Antibody Fv design against an Azospirillum DUF465 protein

An arginine stood midway along the mostly helical site, with leucines and acidic residues before it in the sequence and a second arginine just beyond. The target was a DUF465 domain-containing protein from Azospirillum. All structures and binding effects described here were computed, and none was measured.

Target: MTDMLSKSDQTELEALKARLEAALAGGDDVLTEAEIDRLGELRARERARILAIAQQRQQREAVRGVDRIKLALQRAQRRA

Starting Fv: VH: QVQLQESGPGLVAPSQSLSITCTVSGFSLRYYFMNWVRQPPGKGLEWLGMIFGKSEISYNSALKSRLSISKDNSKSQVFLKMNSLHTDDTARYYCARSSFIDDAYWGQGTTLTVSS VL: DIVLTQSPASLSASVGETVTITCRASGNIARFLAWYQQKQGKSPQLLVYYASRLADGVPSRFSGSGSGTQYSLKINSLQPDDFGSYYCQHDLQNTLTFGGGTKLEIK

This is the structural model for those sequences.
């Protein structure tokens, strides 16, 4: 599993992406083989981080929903 | 103009190996994700693997033990090798370019038949 | 591993109708989902990426939507040229997965 992206990695990713875009647009900048490989690695980490955050948020929402249902059922039972 | 052309053997016997070459023009392989995808007759698309740069290579986990992807940037070529073929490997094989900007270009594909 | 389940597997519709094709992911994919169209005998072509963004040159009668685990492709006012197969696709850590496909046939 690819490690998640740190803040310093995010900055590096955006810098490399900007250089890649400039190179594709006909600019003078040329990425090295190591920088191209690093870019691929950082993209995978970015995707992993985004998915992990979304999954964590979904889990918290599901837990909150169950808690509300339990409270409603407990209140209904006490009134009977 | 962006072009991708697959070429392969057409017909191969079971247990042998497949080698397919994707030759590209109109762009530099250095800056793009290159994918291999296959489609058995009348069936859906199955991703096989991807290469980006020298060392960023990913494979379909179910097929990883039989697959090898490589490229030669100076020849504008991407290579797919698959070992230990059997009749279920009969399919059209595509190469496809993708990028960080989410564009996608596909070759027309080349048909492989695995038959005795 | 994420599994993408498309429904329906096949669909018949008339020119001018509106259809919706769905793709369900086995886990949250955070809108990293694309839609491809494949006409008979042709290579796949990208229609939608990031769940709802149209690829260049794709008519506005196509639209994608969804989040989390549920995604849809809607085709308004079907044209004769829209018949073929449709695939959803997800990528994770530079690993791609396709759905099983939906065949859209003329009624």

Numbering ran sequentially along each chain. At each step a script made replacements in the reference, the best design so far, which changed only when a variant beat it. The starting Fv had no reliably modelled position on the target.

The likely effect of step 1, heavy-chain Tyr31→Asp (CDR-H1) / light-chain Phe32→Val (CDR-L1), was weaker predicted binding. Both replacements removed aromatic rings, but neither design could be placed reliably, so contacts offered no explanation.

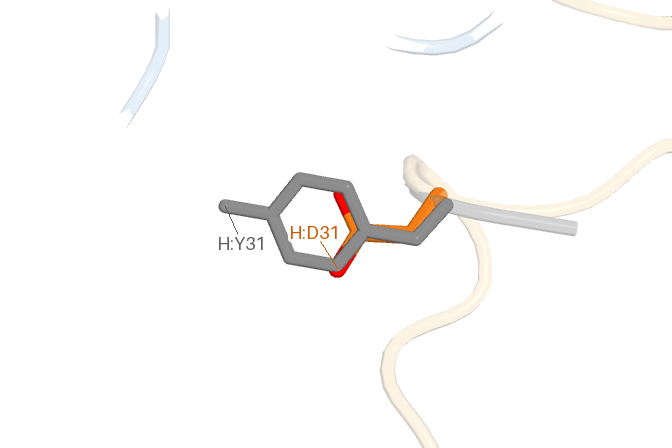
Heavy-chain Tyr31→Asp with the old binder overlaid on the new pose, old side chain gray and new orange; target residues, blue elsewhere, are too distant to draw. These views use one predicted model apiece and draw its polar contacts as dashes; the discussion ignores those that don't recur across predictions.

For step 2, heavy-chain Phe33→Thr (CDR-H1) / Gly53→Met / Ser55→Val (both CDR-H2), the computed call was that binding went down. A ring was lost and CDR-H2 became more hydrophobic. The pose remained uncertain, leaving the cause open.

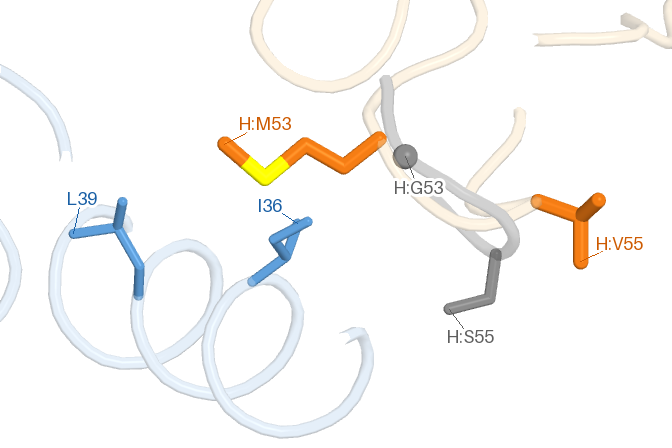
Heavy-chain Gly53→Met / Ser55→Val near target Ile36 and Leu39, with the old binder overlaid on the new pose.

Step 3 set heavy-chain Lys54→Arg (CDR-H2) / light-chain Gln93→Val (CDR-L3) against the reference, and the predicted advantage went to the variant. A credible pose emerged. Arg54 lay against target Glu33 and Asp37, holding the latter by a salt bridge and a hydrogen bond from its own backbone. Val93 rested on target Arg47 and Ala48. Charge pairing and nonpolar contact could each have helped, and both replacements were kept.

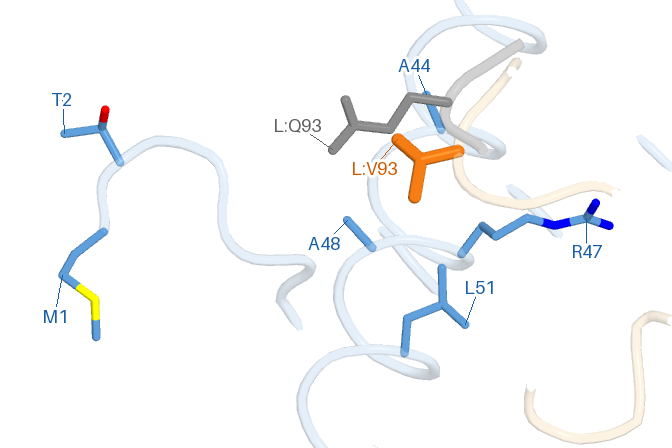
Light-chain Gln93→Val near target Ala44, Arg47, Ala48 and Leu51.

With heavy-chain Arg30→Leu (CDR-H1) in place at step 4, the binder was predicted to underperform the reference. The arginine had formed a salt bridge with target Glu33 and leaned on Ile36, whereas the variant had no dependable pose. Leucine could supply nonpolar contact but no charge, suggesting that the ion pair mattered.

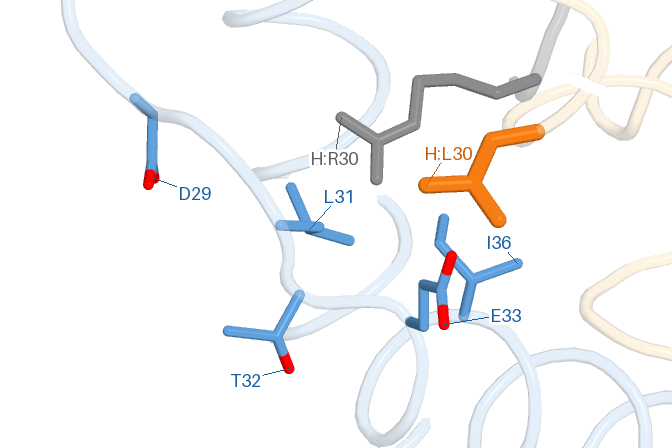
Heavy-chain Arg30→Leu near target Leu31, Glu33 and Ile36.

The effect of step 5, heavy-chain Tyr31→Val / Phe52→Tyr (CDR-H2), was a large weakening of predicted binding. Tyr31 had covered target Leu20, Leu24 and Ile36, while Phe52 had lain over Ile36 and Gly40. The variant could not be placed with confidence. Valine may have been too short for that hydrophobic patch, or the added hydroxyl at 52 may have fitted poorly.

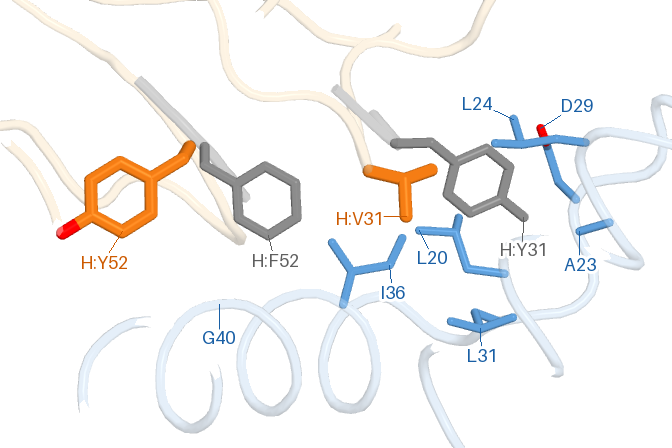
Heavy-chain Tyr31→Val / Phe52→Tyr overlaid on the earlier pose, near target Leu20, Leu24, Ile36 and Gly40.

For step 6, heavy-chain Gly53→Ser / light-chain Ile29→Thr (CDR-L1), the modelled call was a drop in binding. Glycine had only grazed target Ile36 and Asp37, and serine hydrogen-bonded to Asp37. However, neighboring heavy-chain Arg54 lost its backbone hydrogen bond and its packing against target Glu33 and Asp37. Light-chain position 29 brushed target Leu51 either way. The new bond may have cost a better arrangement of CDR-H2.

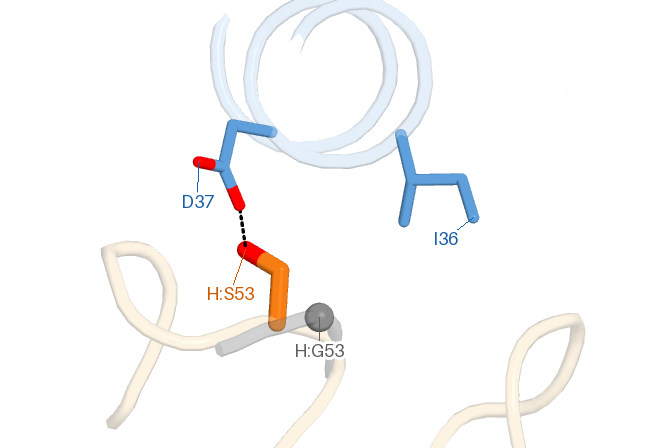
Heavy-chain Gly53→Ser beside target Ile36 and Asp37.

Step 7 compared heavy-chain Tyr31→Ile / Gly53→Pro / light-chain Phe32→Leu with the reference, which held a large predicted advantage. The pose became unreliable. The replacements removed the ring over the target's leucine patch and the ring against target Arg47 and Ile50, while proline restricted the CDR-H2 backbone. Any of these could have contributed.

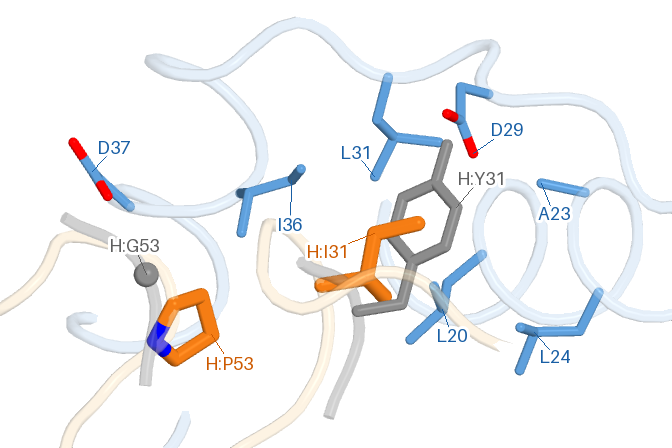
Heavy-chain Tyr31→Ile / Gly53→Pro overlaid on the earlier pose, near target Leu20, Leu24, Ile36 and Asp37.

Carrying heavy-chain Tyr31→Lys / Phe33→Leu at step 8, the binder was expected to fall far short of the reference. No trustworthy pose remained. Lysine plausibly made a poor partner for target Leu20, Leu24 and Ile36, and leucine lacked the flat face that Phe33 had offered target Arg43.

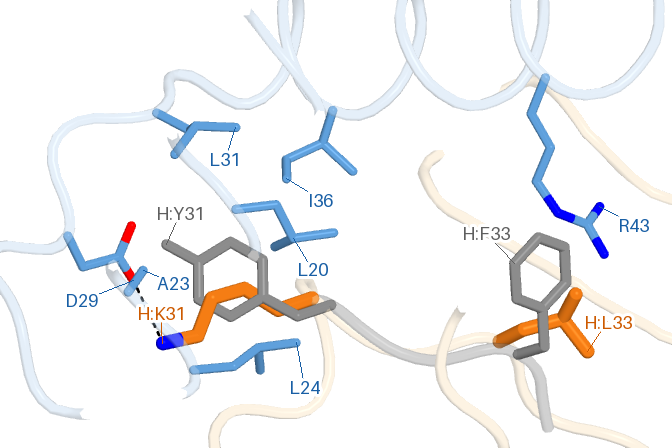
Heavy-chain Tyr31→Lys / Phe33→Leu near target Leu20, Leu24, Ile36 and Arg43.

The effect of step 9, heavy-chain Tyr32→Leu (CDR-H1), was that binding was predicted to weaken. Tyrosine had rested on target Leu24, and this replacement alone left the pose uncertain. Hydrophobicity was apparently insufficient, perhaps because the ring's reach or its support of the loop was needed.

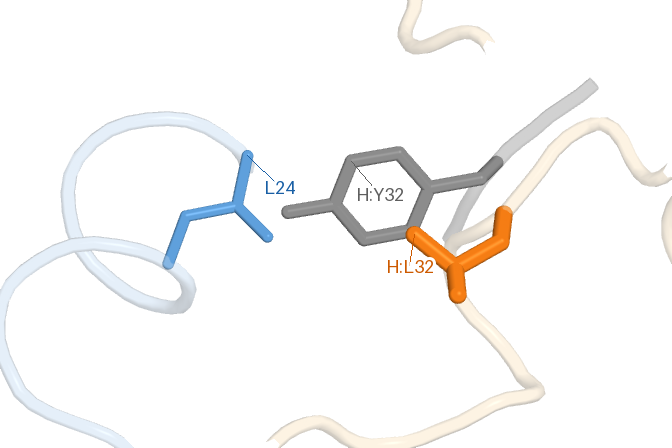
Heavy-chain Tyr32→Leu beside target Leu24.

For step 10, heavy-chain Arg54→Lys / light-chain Phe32→Leu / Thr95→Ser (CDR-L3), the computed call was lower binding. The model lost its settled pose. Lysine retained the charge but lacked the guanidinium group that suited target Asp37. The light-chain ring against target Arg47 and Ile50 also went, so the loss could not be assigned to one change. Thr95 had made no lasting contact.

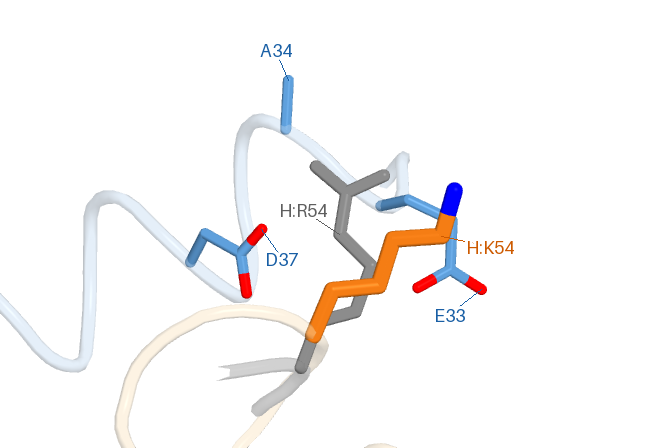
Heavy-chain Arg54→Lys near target Glu33, Ala34 and Asp37.

In step 11, heavy-chain Glu56→Lys (CDR-H2) versus the reference gave a predicted advantage to the variant. Both side chains touched target Gly40, and lysine added a salt bridge to Glu41. Removing a negative charge beside this acidic stretch probably helped, as may the new ion pair. Lys56 was carried forward.

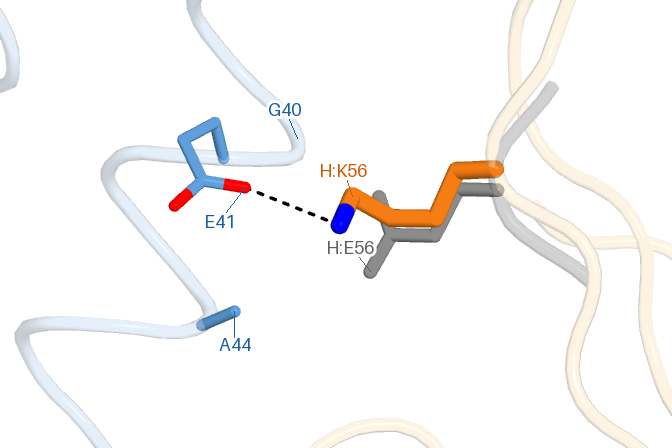
Heavy-chain Glu56→Lys near target Gly40, Glu41 and Ala44.

With heavy-chain Phe52→Thr / light-chain Ala30→Leu (CDR-L1) at step 12, the binder was predicted to trail the reference badly. Its placement became doubtful. Threonine probably could not cover target Ile36 and Gly40 as the ring had. Leucine may also have crowded target Ile50, Leu51 and Ala54, which alanine had only skimmed.

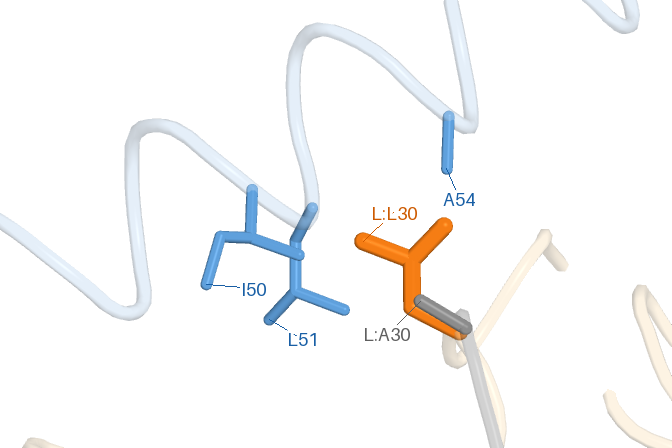
Light-chain Ala30→Leu overlaid on the earlier pose, near target Ile50, Leu51 and Ala54.

The effect of step 13, heavy-chain Phe100→Tyr (CDR-H3) / light-chain Phe32→Leu, was much weaker predicted binding. Tyr100 kept target Arg43 but exchanged Leu20 and Leu39 for Lys17. Light-chain Leu32 kept target Arg47 but lost Ile50 and Leu51. Both positions thus gave up hydrophobic partners, which gains elsewhere, such as heavy-chain Phe52 reaching target Leu39, apparently did not offset.

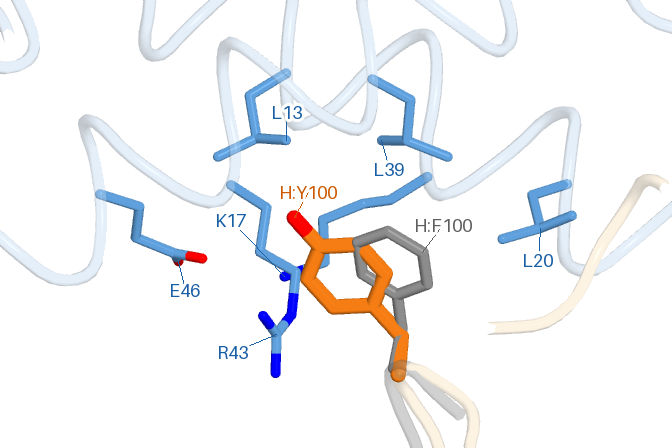
Heavy-chain Phe100→Tyr near target Lys17, Leu20, Leu39 and Arg43.

For step 14, heavy-chain Arg30→His / Phe100→Trp, the modelled call was a steep fall in binding. No convincing pose was found. Histidine, short and mostly neutral, was unlikely to reproduce arginine's salt bridge to target Glu33 or its hydrogen bond to the Leu31 backbone. Tryptophan may have been too bulky among target Leu20, Leu39 and Arg43.

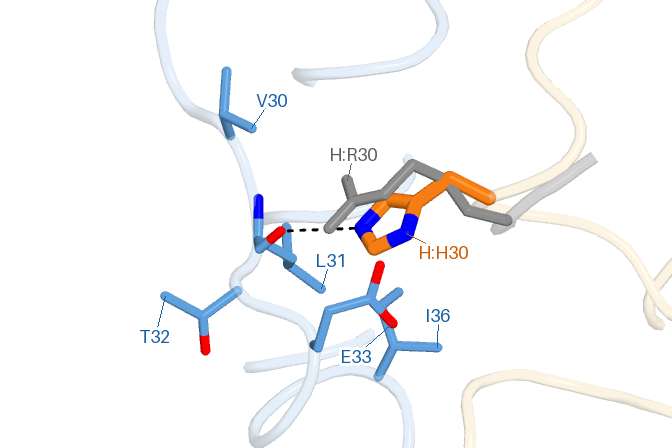
Heavy-chain Arg30→His near target Leu31, Glu33 and Ile36.

Step 15 matched heavy-chain Tyr31→Phe / light-chain Val93→Ile against the reference, and the prediction favored the reference. Phe31 still covered target Leu20, Leu24 and Ile36, and Ile93 still met target Ala44, Arg47 and Ala48. These unchanged contacts did not explain the loss.

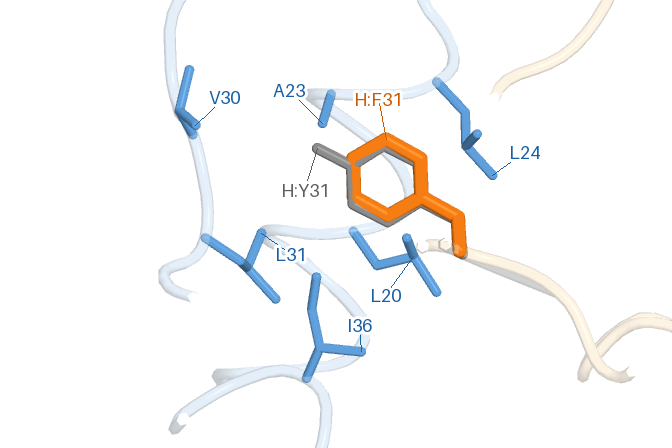
Heavy-chain Tyr31→Phe near target Leu20, Leu24, Leu31 and Ile36.

With light-chain Asp91→Gln / Val93→Phe (both CDR-L3) at step 16, the binder was predicted roughly to match the reference. Gln91 lost the salt bridges to target Arg43 and Arg47 but kept its backbone hydrogen bond to Arg47, and Phe93 touched only Ala48. Light-chain Asn28 let go of target Ala54, while light-chain Ala30 and Leu92 gained target Leu51 and Arg47, respectively. The changes may have cancelled out, and neither replacement was kept.

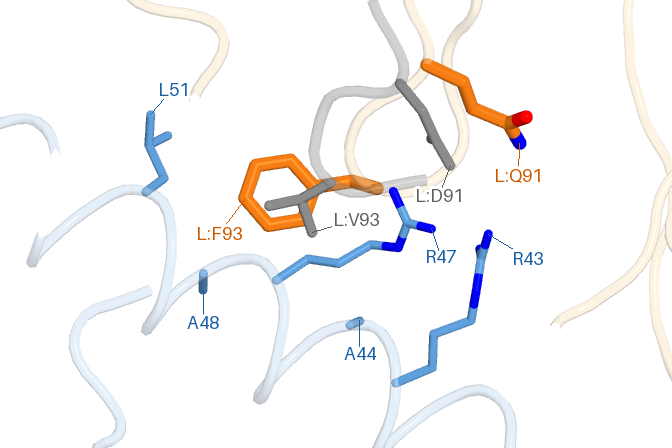
Light-chain Asp91→Gln / Val93→Phe near target Arg43, Arg47 and Ala48.

The likely effect of step 17, heavy-chain Ser28→Pro (CDR-H1) / light-chain Phe32→His, was stronger predicted binding. Proline settled against target Leu24, where serine had made no steady contact. Histidine kept target Ile50, lost Leu51 and hydrogen-bonded to Arg47, although light-chain Asp91 lost its backbone bond to that arginine. Heavy-chain Phe52 and Ile101 also reached target Leu39 and Glu21, respectively. Fuller hydrophobic coverage or the polar ring may have helped, and both replacements were retained.

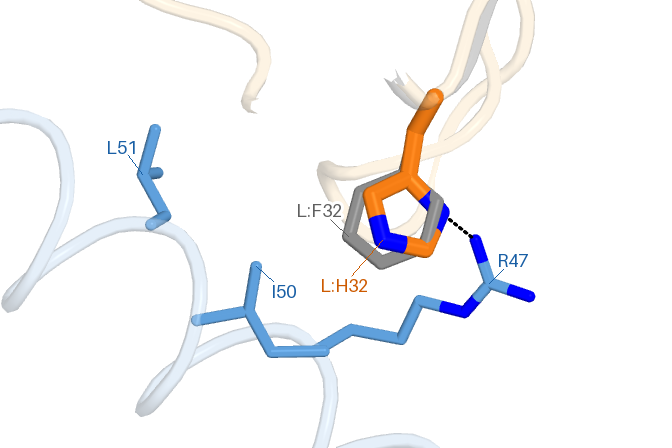
Light-chain Phe32→His near target Arg47, Ile50 and Leu51.

For step 18, heavy-chain Ser55→Thr / Lys56→Thr / light-chain Thr95→Pro, the computed call was that binding went up. Thr55 turned a glancing contact with target Asp37 into firm packing. Lys56 had by then only skimmed the target, as did Thr56, so a positive charge there seemed dispensable. Pro95 made no steady contact but may have shaped CDR-L3, where the Asp91 and Leu92 backbones now hydrogen-bonded to target Arg47. Meanwhile, light-chain His32 lost its bond to target Arg47, light-chain Asp91 its salt bridge to Arg43, and heavy-chain Phe100 its contact with Leu20. All three replacements were kept, with none individually credited.

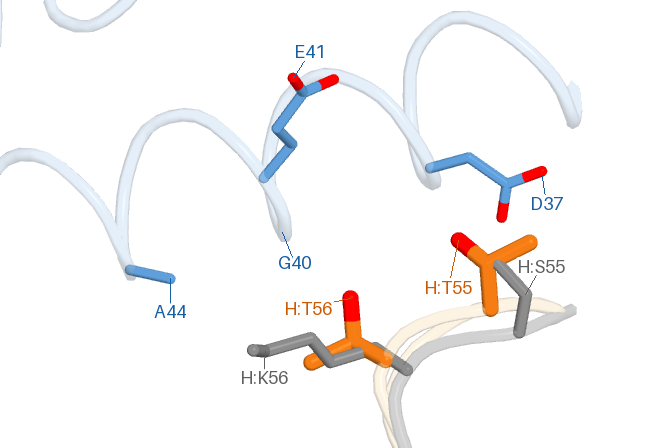
Heavy-chain Ser55→Thr / Lys56→Thr near target Asp37, Gly40 and Glu41.

The step 18 design was the best overall, with a confidently modelled interface and far better predicted binding than the start. It carried heavy-chain Ser28→Pro / Lys54→Arg / Ser55→Thr / Glu56→Thr and light-chain Phe32→His / Gln93→Val / Thr95→Pro.

Final Fv: VH: QVQLQESGPGLVAPSQSLSITCTVSGFPLRYYFMNWVRQPPGKGLEWLGMIFGRTTISYNSALKSRLSISKDNSKSQVFLKMNSLHTDDTARYYCARSSFIDDAYWGQGTTLTVSS VL: DIVLTQSPASLSASVGETVTITCRASGNIARHLAWYQQKQGKSPQLLVYYASRLADGVPSRFSGSGSGTQYSLKINSLQPDDFGSYYCQHDLVNPLTFGGGTKLEIK

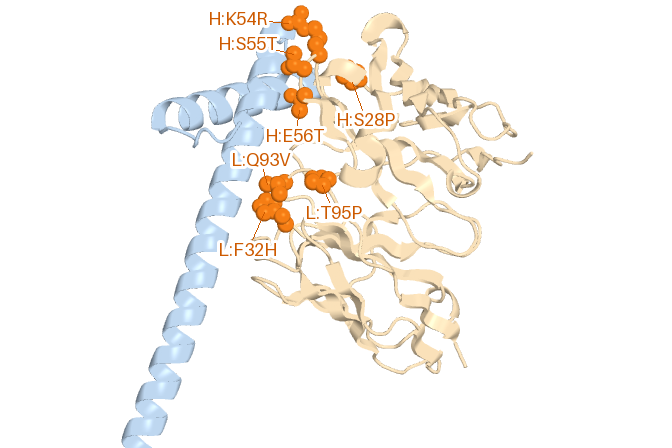
The final complex, with the target pale blue, the binder pale orange and side chains differing from the start as orange spheres.

The predictions favored heavy-chain rings over the target's hydrophobic surface. Tyr31 covered target Leu20, Ala23, Leu24 and Ile36 and hydrogen-bonded to the Leu31 backbone, with heavy-chain Tyr32 and Pro28 also on Leu24. Heavy-chain Phe52 covered target Ile36, Leu39 and Gly40, while heavy-chain Phe33 and Phe100 met target Arg43. For the acidic stretch, they favored arginines at heavy-chain 30 and 54, paired with target Glu33 and Asp37, alongside Gly53, Thr55 and a non-acidic residue at 56.

On the light chain, the predictions favored a ring at 32, compact nonpolar contact from Leu92 and Val93 around target Arg47, Ile50 and Leu51, and CDR-L3 backbone hydrogen bonds to Arg47. Light-chain Asn28 extended the interface to target Ala54 and Gln58. The changes to avoid, on these predictions, were leucine at heavy-chain 30 or 32 and glutamate at heavy-chain 56, each compared in isolation. Replacing heavy-chain Tyr31, Phe33, Phe52, Gly53 or Phe100, or putting an aliphatic residue at light-chain 32, was also disfavored, though only ever tested alongside other replacements.